# Editing a minibinder against a VPS37 C-terminal domain-containing protein

The target was a VPS37 C-terminal domain-containing protein from Ambrosia artemisiifolia.

Target sequence: MIIRTSELASAQEKLNDLTKQKAEILKSYSPGSLLHKLQESMDKTDEESETLHQQLLDKEIDLATFVQRYKKLRVVYHKRALTHLAAKTSVVG

Starting binder: MKYLFKIFFELIKIIKEEIKKIKKSVKISGIEGKMFKAIFEAIFNEDPKPAIAKYKGNPKLLIKIYFFFDLLKLLKRVFERIIKKIKKKKKKKK

All structures and binding effects described here were computed, not measured.

## K49V and L62F

In binder helix 3, K49 grazed the target's L85, while L62 in helix 4 lay against its L82. The mutant was predicted to weaken binding and was dropped. F62 still met L82, but V49 lost contact and the binder shifted, giving up contacts with target L56 and Y70 while gaining others around L82 and A86. The larger ring may have fitted poorly.

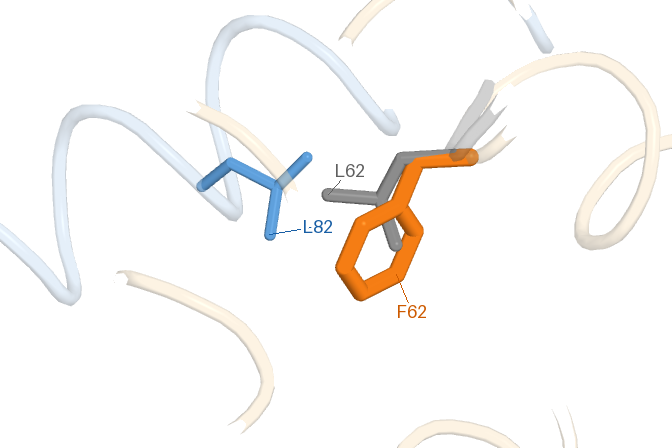
L62F beside target L82, with the old side chain gray, the new one orange and target residues blue. The close-ups each come from a single predicted structure, whose polar contacts are dashed; the text follows the consensus of the predictions, so the two can differ.

## L62F and Y66W

Both edits were in helix 4, where L62 touched target L82 and Y66 touched target H78. Predicted binding weakened sharply. W66 reached both target residues, but F62 lost contact and binder D70 no longer rested against H78. Two enlarged neighbors may have crowded each other.

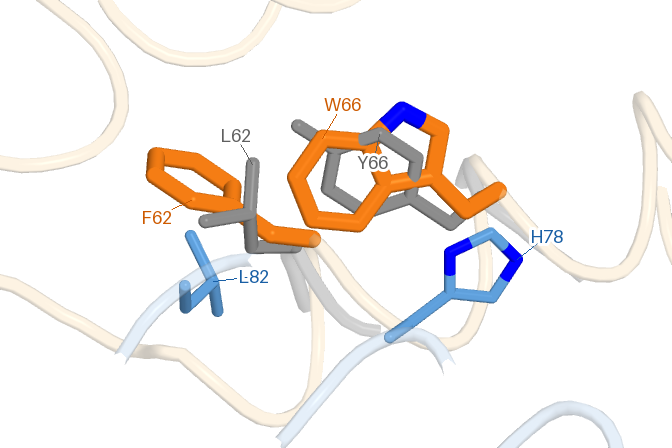
Y66W and L62F with target H78 and L82.

## L11V and L74V

L11 in helix 1 brushed target L63, and L74 in helix 4 lay against target H53 and F66. Predicted binding was essentially unchanged, so the starting design stayed. V74 kept those partners and added target Y70, while gains and losses elsewhere may have balanced out.

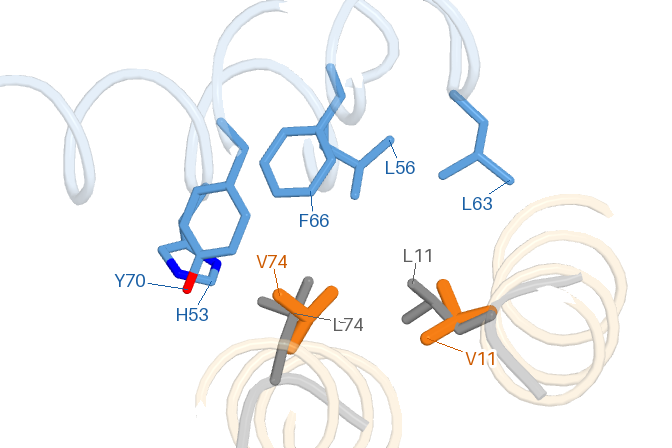
L74V and L11V with target H53, L56, L63, F66 and Y70.

## P50H and R81Q

P50 in helix 3 skimmed target T89, and R81 in helix 4 leaned on target L57. Together the edits were predicted to weaken binding. Neither new residue held a contact, perhaps because glutamine lacked arginine's reach and histidine altered the local backbone.

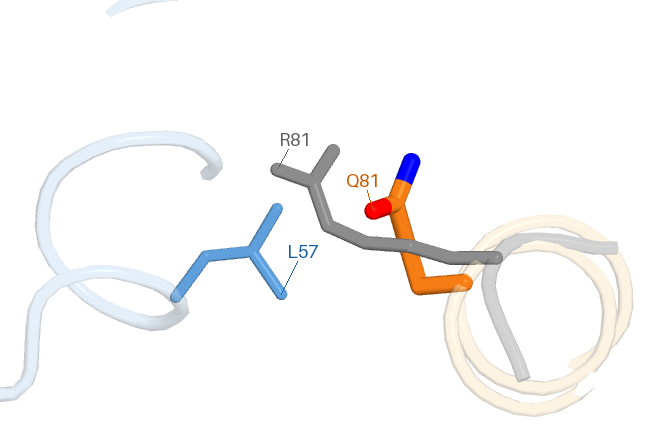
R81Q near target L57.

## A53E and D70N

A53 in helix 3 touched target L85. D70 in helix 4 sat among the target's Y70, R74 and H78, with a salt bridge to R74 and a hydrogen bond to H78. A large weakening of binding was predicted. The binder moved, E53 lost contact, and N70 hydrogen-bonded to target H53 instead. Removing the charge facing R74, or adding one beside a leucine, could have dislodged it.

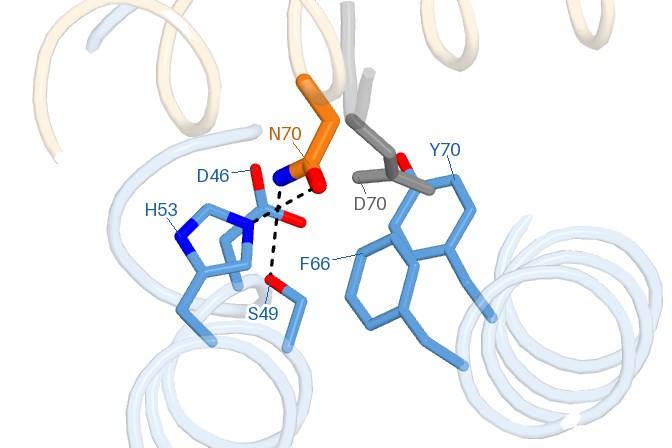
D70N with target D46, S49, H53, F66 and Y70, the old binder laid onto the new pose.

## I7M, K54R and F67H

I7 in helix 1 touched target L56, K54 in helix 3 grazed target T89, and F67 in helix 4 lay across target Y70, K71 and R74. This mutant was predicted to weaken binding greatly. It could not be placed reliably, leaving the cause open, though histidine offered less nonpolar surface than phenylalanine.

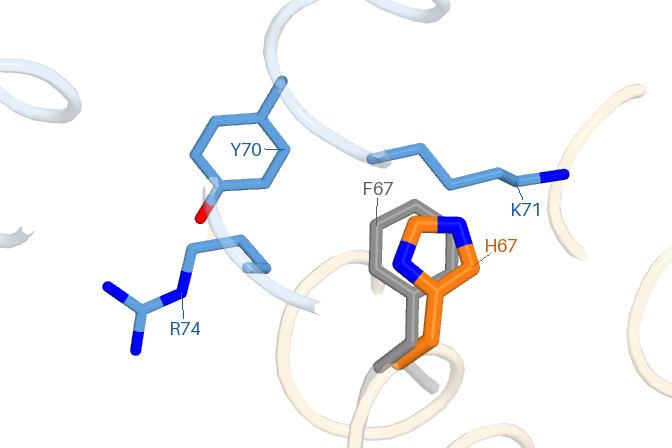
F67H with target Y70, K71 and R74.

## I14T, D70E and L74A

I14 in helix 1 touched target L63 and V67, D70 bonded to target R74 and H78, and L74 met target H53 and F66. Predicted binding fell steeply, and no dependable binding mode emerged. Reducing nonpolar bulk at two sites while lengthening the acid may have disturbed too much at once.

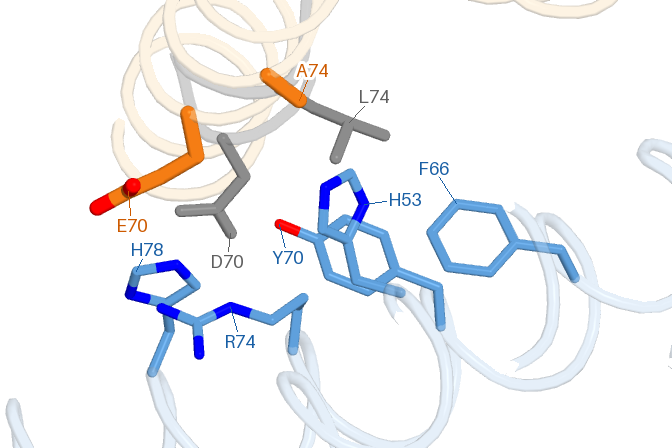
D70E and L74A with target H53, F66, Y70, R74 and H78, the mutant laid onto the earlier design's pose.

## E10N and L74W

E10 in helix 1 rested on target L63, and L74 on target H53 and F66. The pair was predicted to weaken binding. N10 kept its partner, but W74 retained only H53, suggesting that the indole fitted awkwardly.

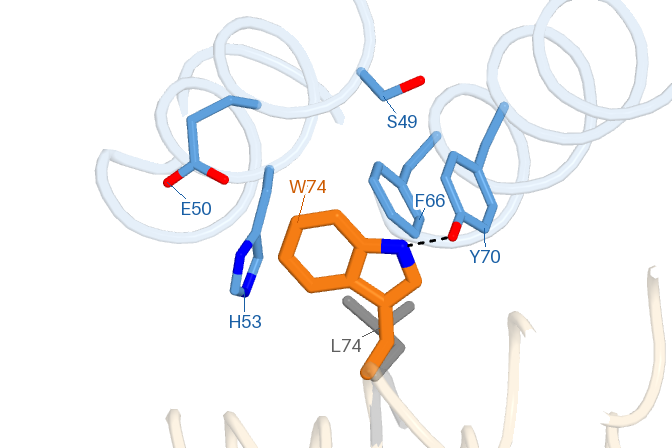
L74W with target S49, E50, H53, F66 and Y70.

## E32S and L74F

E32 lay in a binder loop without lasting target contact, while L74 touched target H53 and F66. The mutant was predicted to strengthen binding and became the best design so far. F74 kept both partners and added target L56 and L57, and binder R77 gained a hydrogen bond to H53. With S32 still off the interface, better filling of this largely nonpolar patch was the likely reason.

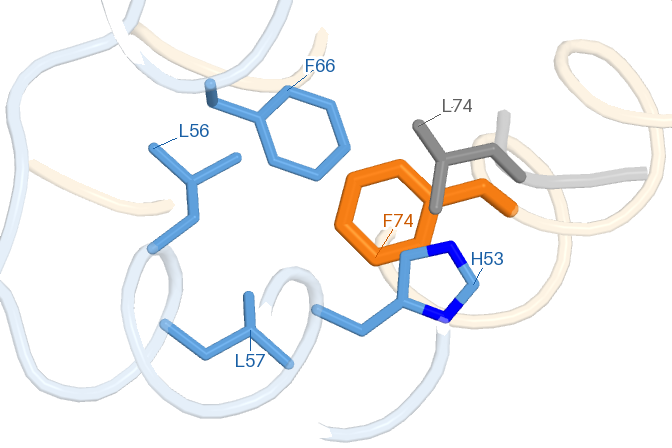
L74F with target H53, L56, L57 and F66.

## Y3V, L71Y and F74L

Y3 in helix 1 touched target L56, L57 and K59 and hydrogen-bonded to the L56 backbone. In helix 4, L71 touched target Y70, and F74 covered target H53, L56, L57 and F66. Much weaker binding was predicted, with no trustworthy placement. Leucine at 74 had been tolerated in the starting design, so the other edits probably contributed.

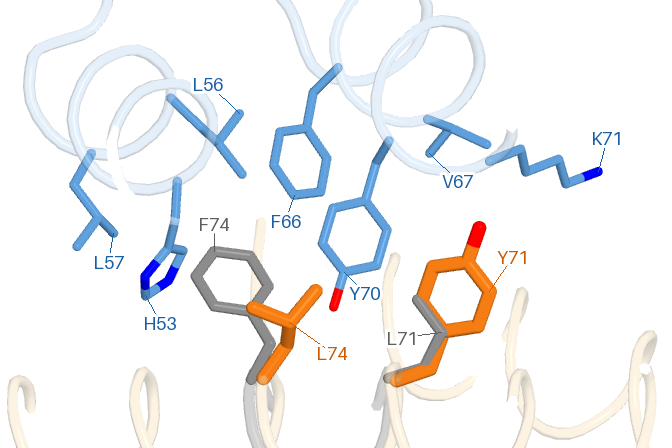
F74L and L71Y with target H53, L56, L57, F66, V67, Y70 and K71.

## R77K and I86K

In helix 4, R77 formed a salt bridge with target E50 and a hydrogen bond with target H53, while I86 had no regular partner. The edits left predicted binding about the same and were not kept. K77 lost the hydrogen bond but preserved the salt bridge, suggesting that the charge mattered more.

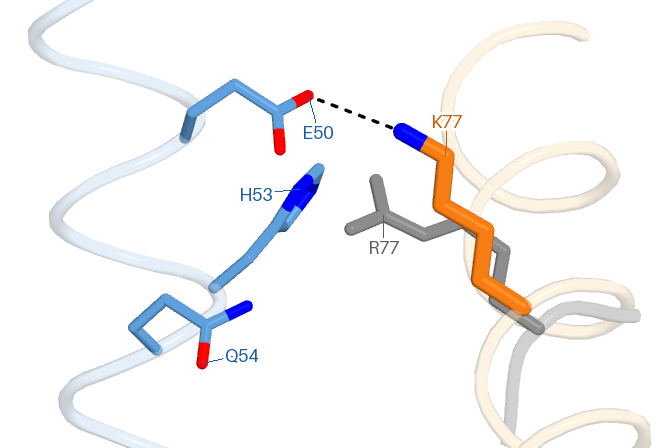
R77K with target E50, H53 and Q54.

## L71F and F74W

L71 touched target Y70, and F74 sat against target H53, L56, L57 and F66. These edits were predicted to weaken binding severely. Both new rings gained contacts, including a hydrogen bond from W74 to H53, but binder F67 lost Y70 and binder I63 lost target V75. The extra bulk may have displaced helix 4's other side chains.

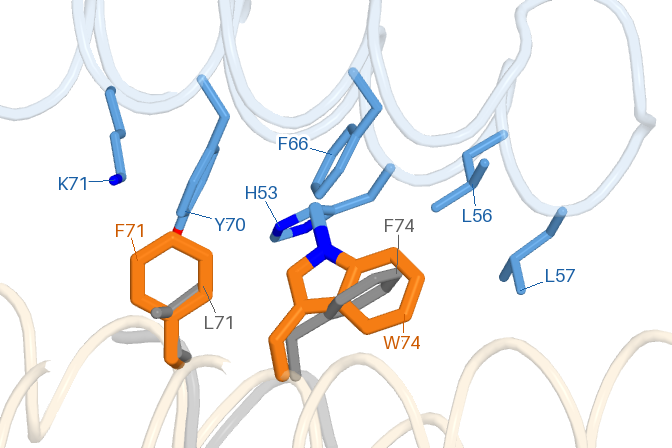
F74W and L71F with target H53, L56, L57, F66, Y70 and K71.

## F67Y, F69Q and K94H

F67 lay across target Y70, K71 and R74. Neither F69 in helix 4 nor the terminal K94 had a stable target contact. Binding was predicted to strengthen, making this mutant the best design so far. Y67 kept the same partners, binder I63 gained target H78, and binder P48 lost target L85. These small differences did not clearly explain the gain.

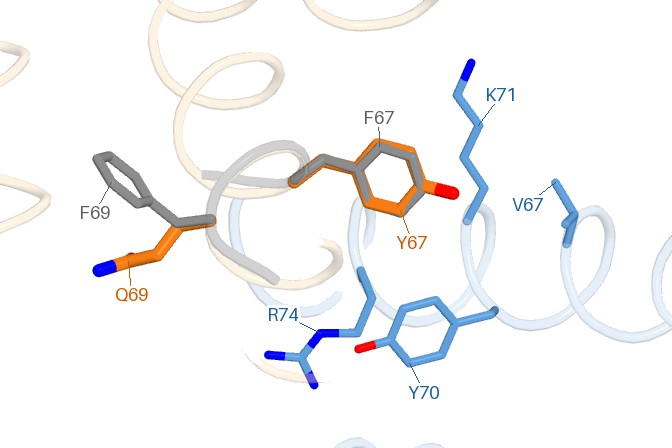
F67Y and F69Q with target V67, Y70, K71 and R74.

## Y3F and D70K

Y3 hydrogen-bonded to the backbone of target L56, and D70 paired with target R74 and H78. The prediction was a major weakening of binding, with no reliable arrangement of the complex. Phenylalanine lacked the hydroxyl, and lysine would have brought a positive charge toward R74; either could have been costly.

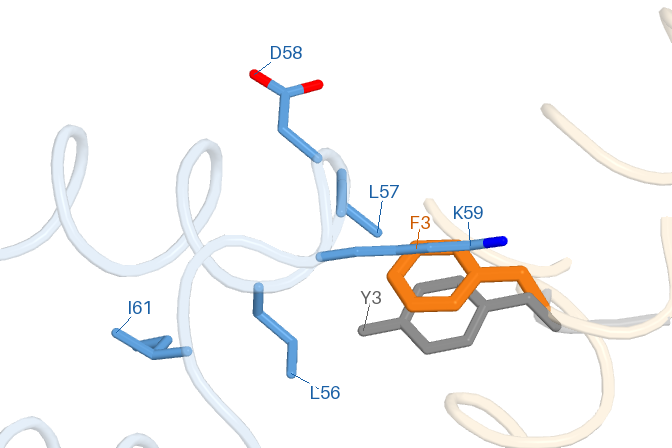
Y3F with target L56, L57, D58, K59 and I61, the mutant laid onto the earlier design's pose.

## D70E and R77K

D70 touched target Y70 and bonded to R74 and H78, while R77 bonded to target E50 and H53. Predicted binding weakened markedly. E70 kept its polar bonds but left Y70, and K77 only grazed E50. Since R77K had been tolerated earlier, the longer acid was the likelier culprit.

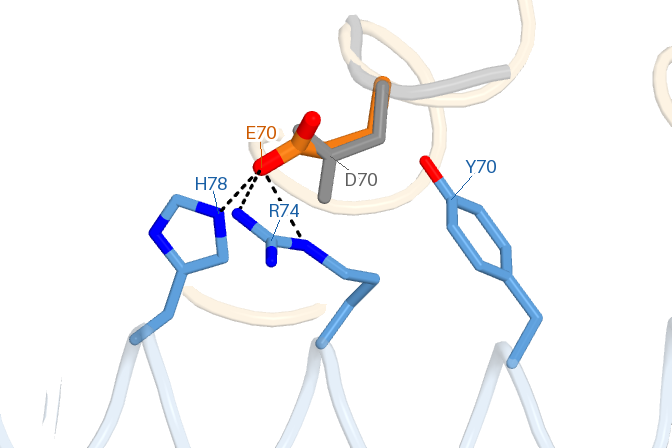
D70E with target Y70, R74 and H78.

## L4M and L71K

L4 in helix 1 brushed target L57, and L71 rested against target Y70. The mutant was predicted to weaken binding substantially. M4 met L57 more fully, but K71 on the binder made no lasting contact. A charged side chain was probably a poor substitute for leucine against the tyrosine ring.

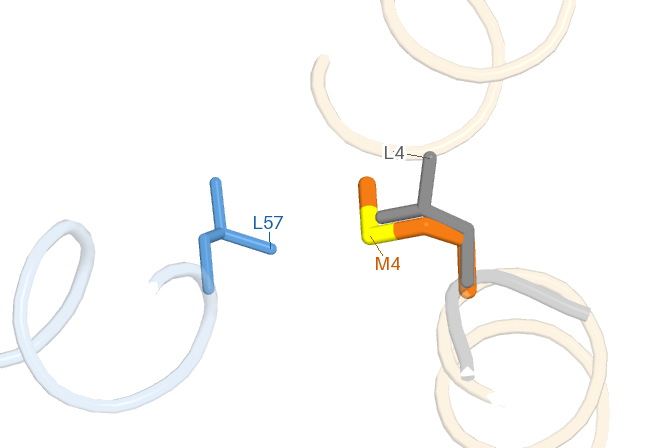
L4M beside target L57.

## Y3D and Y66T

Y3 engaged target L56, L57 and K59, and Y66 touched target H78. Far weaker binding was predicted. T66 still reached H78, and D3 formed a salt bridge with K59 but lost both leucines and the backbone hydrogen bond. The new charge pair apparently could not make up for the missing rings.

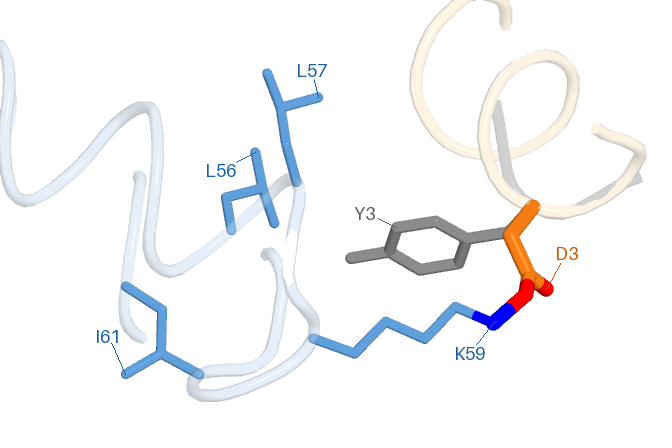
Y3D with target L56, L57, K59 and I61.

## I7T, F74W and R77K

I7 touched target L56, F74 covered target H53, L56, L57 and F66, and R77 bonded to target E50 and H53. The combination was predicted to weaken binding heavily. T7 hardly reached L56, W74 lost it, and K77 only skimmed E50. Poorer burial of L56 and the missing salt bridge were plausible causes.

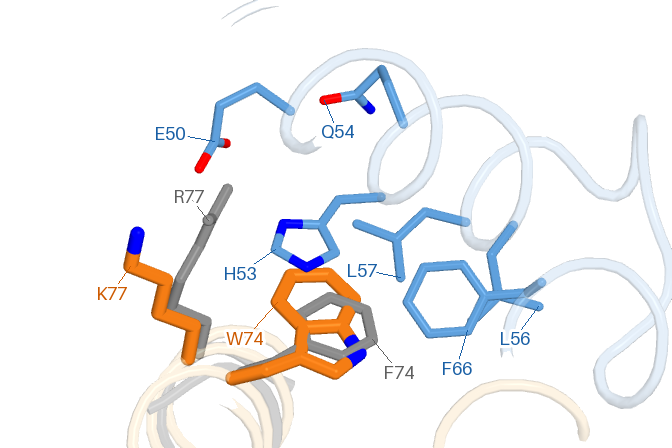
F74W and R77K with target E50, H53, Q54, L56, L57 and F66.

## I14V and F79R

In the best design so far, I14 touched target L63, while F79 in helix 4 had no persistent target contact. The edits were predicted to strengthen binding and were kept. V14 met target V67 instead, and R79 stayed off the interface. The smaller nonpolar residue may have let helix 1 settle better, though the contacts did not establish which edit helped.

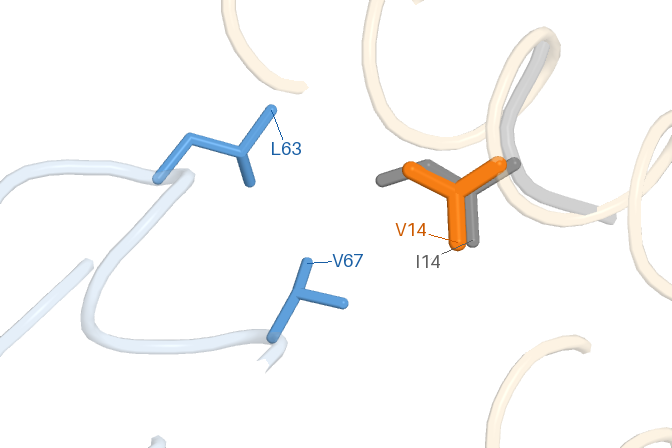
I14V with target L63 and V67.

## The resulting design

The best design overall carried I14V, E32S, F67Y, F69Q, L74F, F79R and K94H. It was predicted to bind far more strongly than the starting design, with a confidently modelled interface.

Final binder: MKYLFKIFFELIKVIKEEIKKIKKSVKISGISGKMFKAIFEAIFNEDPKPAIAKYKGNPKLLIKIYYFQDLLKFLKRVRERIIKKIKKKKKKKH

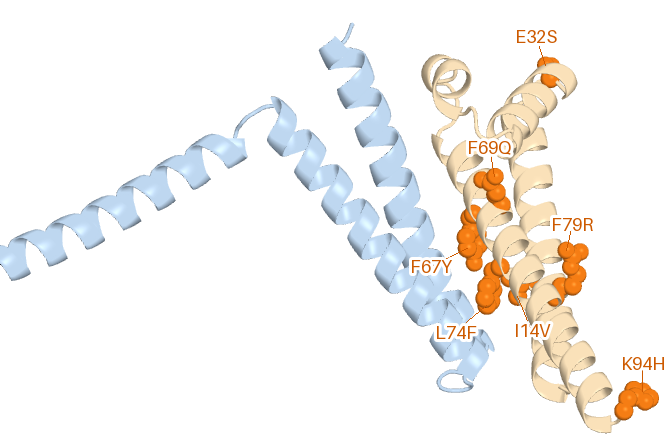
The whole final complex, with the target pale blue, the binder pale orange and side chains that differ from the start as orange spheres.

## What the predictions favored

Binder helices 1 and 4 carried most of the interface, and every mutant combined edits, so individual preferences remained inferences. At the target's H53, L56, L57 and F66 patch, the predictions favored phenylalanine at binder position 74. Leucine and valine were workable, whereas every tryptophan mutant lost ground. Nearby, they favored Y3, which combined a ring with a hydrogen bond to the target backbone, and nonpolar I7 against target L56. Valine at 14 suited target V67.

Along helix 4, the predictions favored a short acid, D70, facing target R74 and H78, and a positive residue at 77, most dependably arginine, facing target E50. They also favored tyrosine or phenylalanine at 67 across target Y70, K71 and R74, leucine at 71 against Y70, and L62, I63 and Y66 along the target's V75 to L82 stretch.

Changes to avoid, judging by the predictions, were replacing Y3 or D70, enlarging 62 or 71, and putting polar or charged side chains at nonpolar contacts such as 7 and 71. Extra contacts alone did not ensure stronger predicted binding.